Shaping a Minibinder to a Bifidobacterium Response Regulator

The site on this Bifidobacterium response regulator posed a problem of mixed chemistry. Tyrosines and aliphatic side chains offered surface to bury, but acidic and basic groups lay among them, and covering a charge without supplying a partner generally costs energy. The starting design, a 75-residue minibinder, approached this surface with two helices. All structures and effects described here came from a prediction model, and real binding may differ.

Target sequence: MGIPEEMRGSDSGQLTLGILDNDPYAVDYLEILFKRSSAPIHVLWTTTVPRNALKLCEAEAALPQVILTDMSIPEMSGIEFAREITALYPAMKVVGITALRSPDEQDSARQAGISAVLNKDETVMNIVRTLGHVVGNDAAMYWQGPGSIIALNDTECDIFSMFAQGRTLQSIAVRLGISPATVKVHMKRAYAKLNAHSRTEAIAICIRDGLI

Starting binder sequence: MSKEAEEVLKEFEELAKLIKELLSSYADNSEFQIYSRYKLHIMLKKLSEEYGVPEEELKELKEKMEKIIEEVMEQ

Each round altered the working design, meaning the best binder up to that point.

1. The changes L15->M in the first helix and K46->E in the second were expected to hurt severely and were dropped. M15 reached target F163, while position 46 traded its salt bridge with target D121 for bridges to R167 and R175. Reversing that charge may have pulled the binder out of place, although the two changes were not separated.

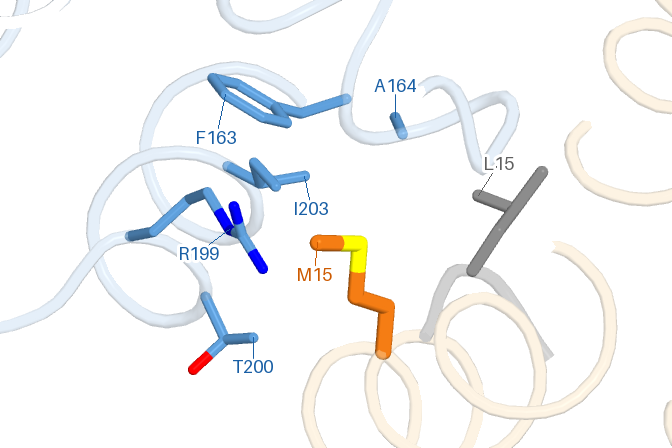
L15->M near target F163 and A164, with the old binder overlaid on the new pose; close-ups show old side chains in gray, new ones in orange and target residues in blue. Dashes in these pictures mark polar contacts in a single prediction; the description keeps to bonds found in a majority of the models.

2. With E14->L, I42->T and E50->A, the binder was predicted to bind more weakly, so the start remained the working design. L14 only grazed target G166, and T42 kept K120 but lost A99. A50 gave up the glutamate's packing on target L100 and its salt bridge and backbone hydrogen bond with R101. Any of these losses could have contributed.

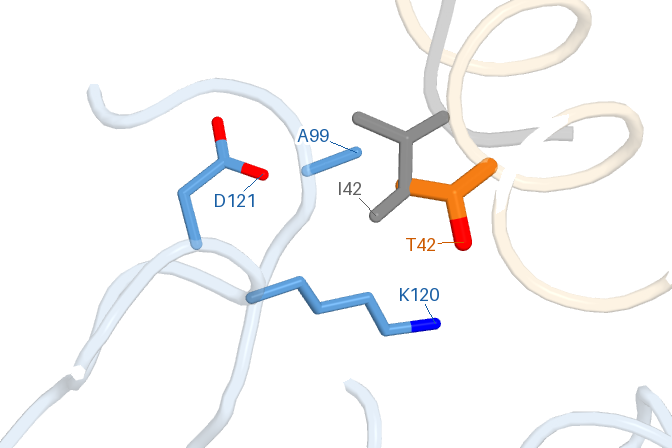
I42->T beside target A99, K120 and D121.

3. E11->K, in the first helix, was computed to be unfavorable and was discarded. The lysine still lay against target G166 and R167, but a salt bridge with R167 became a meeting of like charges, the probable source of the penalty.

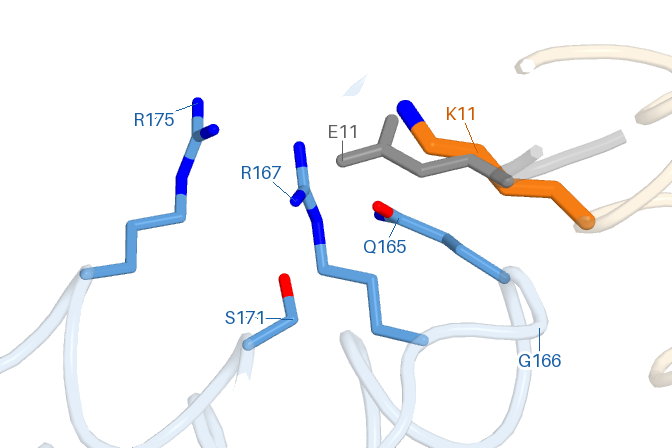
E11->K beside target G166 and R167.

4. K46->R was expected to help and entered the working design. Arginine preserved the salt bridge with target D121, added a hydrogen bond to the A99 backbone and packed against R101. Its broad guanidinium group can serve several acceptors at once, which apparently outweighed the nearby positive charge of R101.

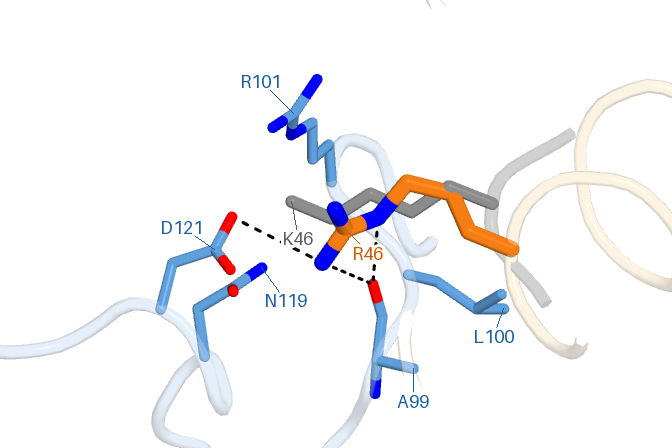
K46->R among target A99, R101 and D121.

5. Together, E11->R and L18->I were predicted to weaken binding, and neither was kept. R11 lost the glutamate's salt bridge with target R101 and set a positive charge beside R167, as lysine had. I18 retained target I203 but no longer reached A164 or T200, so poorer packing may have shared the blame.

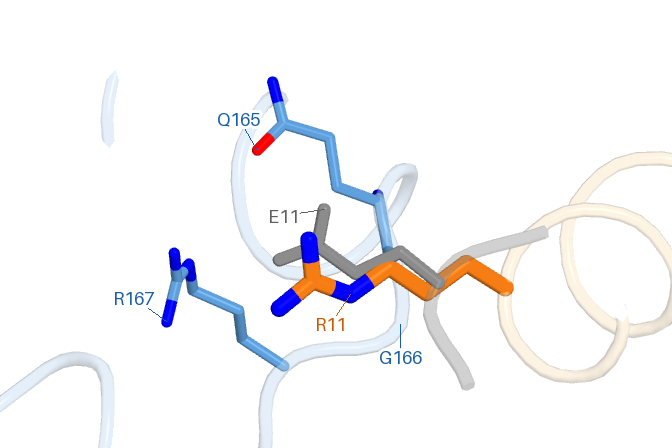
E11->R near target G166 and R167, with the old binder overlaid on the new pose.

6. R46->L was computed to be strongly unfavorable, and arginine stayed. Leucine could supply neither the salt bridge to target D121 nor the hydrogen bond to A99. The binder shifted, leaving L46 against target G166 and R167, which suggested that those polar links had helped fix its position.

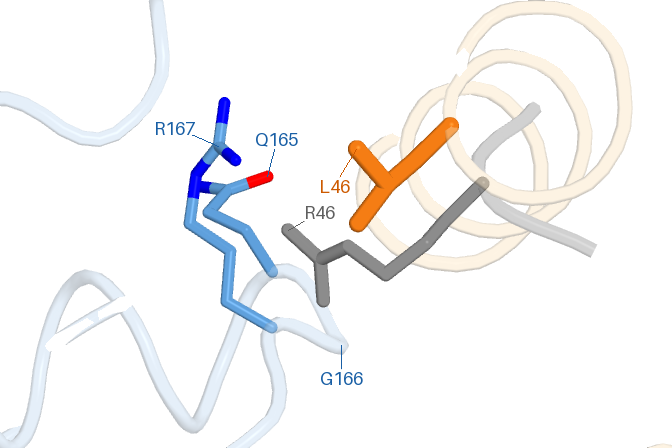
R46->L near target G166 and R167, with the old binder overlaid on the new pose.

7. The second-helix pair H41->N and I42->V gave a design predicted to bind more tightly, and both were adopted. Histidine had merely rested against target D23, whereas the asparagine amide also formed a hydrogen bond with it. The smaller V42 maintained contact with target A99 and K120. The new bond was a plausible cause, but neither change was tried alone.

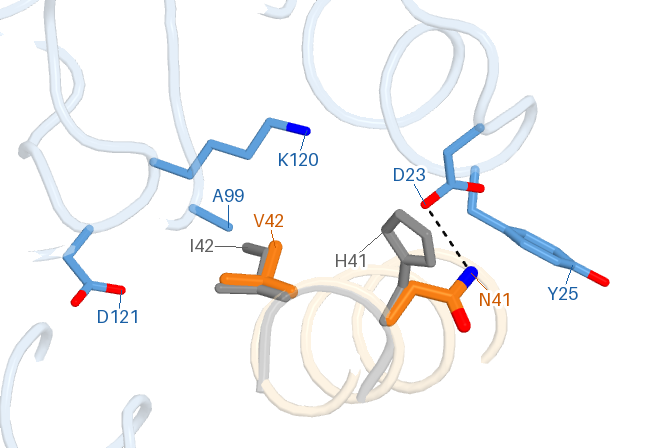
H41->N and I42->V near target D23, A99 and K120.

8. Y38->Q, also in the second helix, was expected to hurt badly and was rejected. Tyrosine had lain among target Y25, A26, Y29 and K120, and glutamine touched only the first three. A flexible amide was probably a poor substitute for a ring that could cover both the tyrosines and the lysine's hydrocarbon stem.

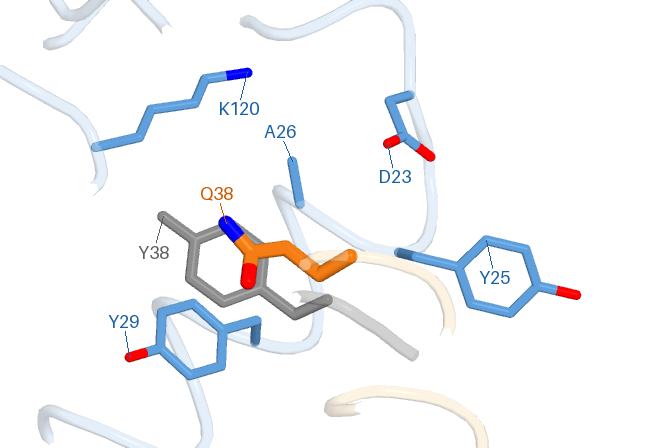
Y38->Q among target Y25, A26, Y29 and K120.

9. For E31->D the computed effect was about neutral, and the working design kept glutamate. The shorter acid still packed on target I32 and paired with R36, so side-chain length seemed to matter little here.

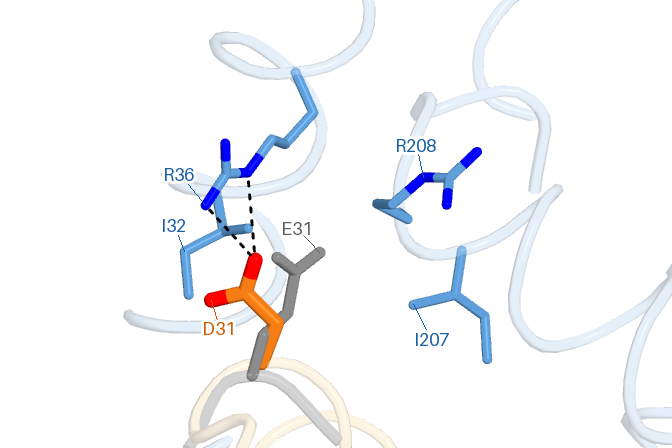
E31->D beside target I32 and R36.

10. The combination E21->V, I34->E and R46->T was computed to be highly unfavorable and was abandoned. The model could not place this binder reliably, leaving no new contacts to interpret. The changes removed a hydrogen-bond partner for target T200, put an acid where isoleucine had packed on target Y25, D28 and Y29, and took away the arginine that engaged D121. Their individual costs were unknown.

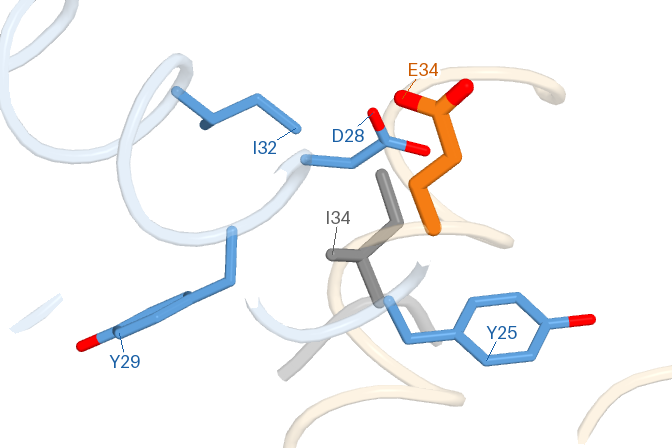
I34->E with target Y25, D28, Y29 and I32.

11. With R46->N, predicted binding became much weaker, and the change was not retained. The binder moved again, and N46 bonded to the backbone of target Q165 instead of engaging A99 and D121. Polarity alone appeared insufficient: the position seemed to need reach and positive charge.

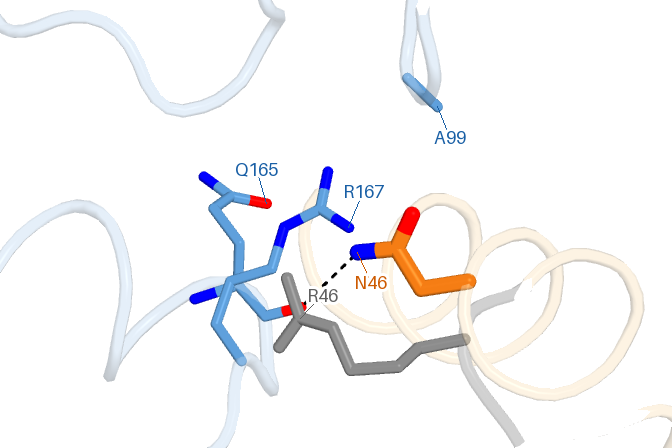
R46->N with target A99, Q165 and R167, the old binder overlaid on the new pose.

12. E21->I, L22->A and Y38->F were jointly expected to help, and all three joined the working design. In the first helix, I21 exchanged the hydrogen bond to target T200 for packing on A204, while A22 left T200 and sat against A204 and R208. F38 retained all four of the tyrosine's target neighbors, suggesting that the hydroxyl was dispensable. Binder E11 lost its salt bridges despite the overall gain, which could not be assigned to any one change.

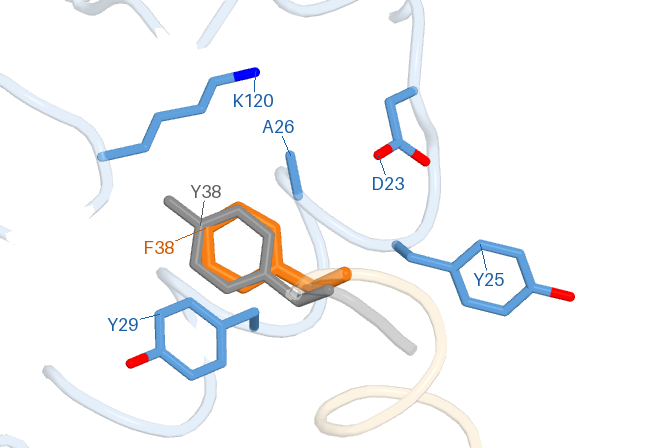
Y38->F among target Y25, A26, Y29 and K120.

13. A22->W with E31->V was computed to be unfavorable, and both were set aside. The bulky W22 lay on target I203 and I207 instead of A204 and R208, and the neighboring binder I21 lost A204. V31 touched target I32 and R36 but could form no salt bridge. Crowding, the missing charge or both may have been responsible.

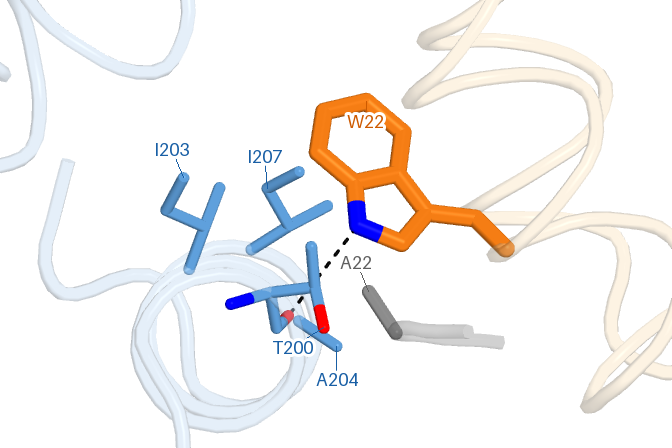
A22->W near target I203, A204 and I207, with the old binder overlaid on the new pose.

14. Weaker binding was predicted for Y35->V, so tyrosine remained. From the second helix it had spanned target Y29, I32, I207 and R208 and formed a hydrogen bond to the R208 backbone. Valine reached only Y29 and was presumably too short to link the two target helices.

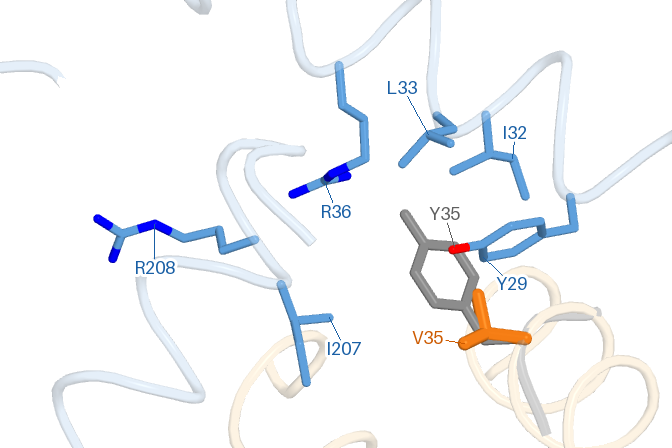
Y35->V among target Y29, I32, I207 and R208.

15. V42->A was expected to make little difference and was not adopted. Alanine scarcely met target A99 and K120, and binder R46 lost its bonds to A99 and D121. However, binder K39 gained a salt bridge with target D121, and binder K45 gained one with target D70, perhaps compensating.

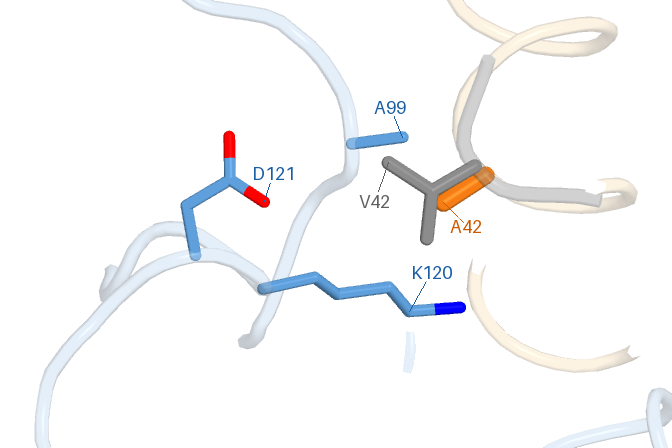
V42->A beside target A99, K120 and D121.

16. Made together, F38->M, K45->Q and E50->R were predicted to weaken binding greatly, and the working design stood. M38, like glutamine earlier, missed target K120, while Q45 preserved the lysine's contact with A99. R50 hardly touched target R101 and lost the glutamate's packing on L100 and hydrogen bonds to the R101 and S102 backbone. Positions 38 and 50 were the likelier culprits, though neither was isolated.

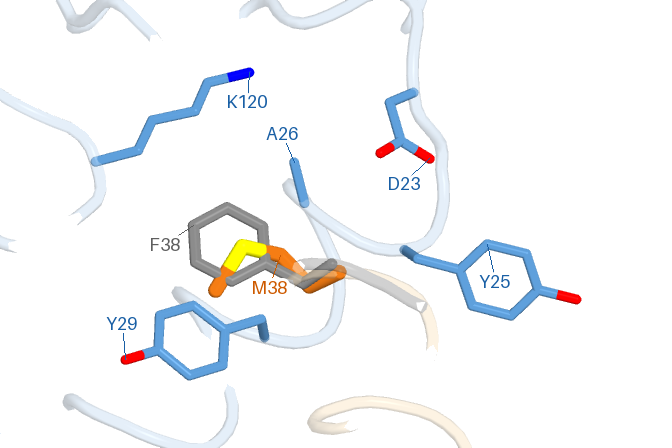
F38->M among target Y25, A26, Y29 and K120.

17. The single change F38->I was expected to do serious harm and was discarded. No dependable binding arrangement emerged to replace the ring's contacts with target Y25, A26, Y29 and K120. Since isoleucine is also hydrophobic, the flat aromatic shape was probably what this hollow required.

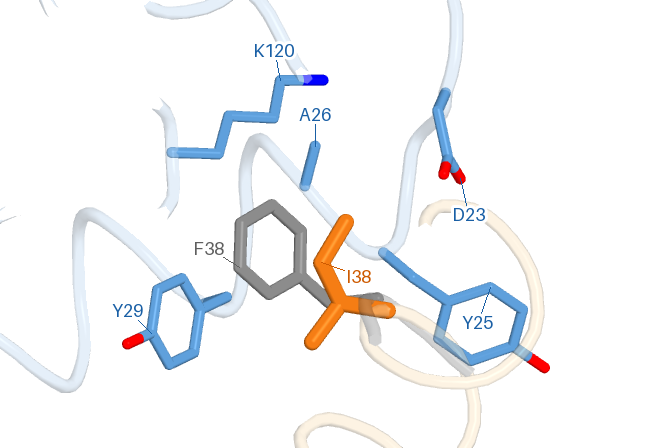
F38->I with target Y25, A26, Y29 and K120.

18. A22->M was computed to be unfavorable, and alanine stayed. Methionine kept target A204 and R208 and added I207, but binder L18 lost I203. The contacts did not clearly explain the result, although extra bulk may have disturbed the seating of the first helix.

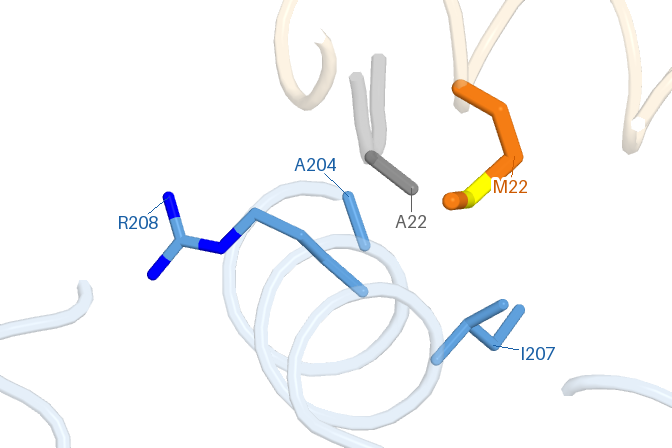
A22->M beside target A204, I207 and R208.

The best design overall came from round 12 and carried E21->I, L22->A, Y38->F, H41->N, I42->V and K46->R. Its interface was modelled with confidence, and it was predicted to bind far more tightly than the start.

Final binder sequence: MSKEAEEVLKEFEELAKLIKIALSSYADNSEFQIYSRFKLNVMLKRLSEEYGVPEEELKELKEKMEKIIEEVMEQ

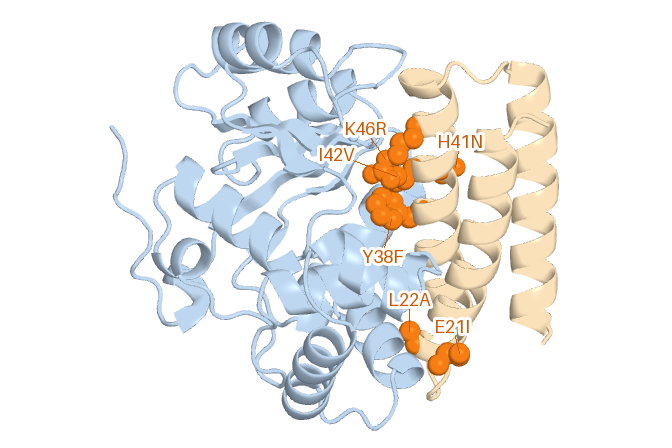
The final complex, with the target pale blue, the binder pale orange and side chains that differ from the start as orange spheres.

For this target, the predictions favored an interface carried mainly by the binder's second helix. They called for an aromatic ring at 38 among target Y25, A26, Y29 and K120, tyrosine at 35 reaching from target Y29 to I207 and R208, and arginine at 46 engaging target D121 and the A99 backbone. With less certainty, they supported a hydrogen-bond donor at 41 for target D23, glutamate at 50 for the backbone of target R101 and S102, and either acid at 31 for target R36. Position 42 tolerated valine or alanine. In the first helix, they leaned toward nonpolar L18 and I21 and a small residue at 22, packed against the target helix running from I203 to R208. They weighed against nonaromatic residues at 38, loss of the positive charge at 46, a short side chain at 35, bulk at 22, and a positive charge at 11 facing target R167.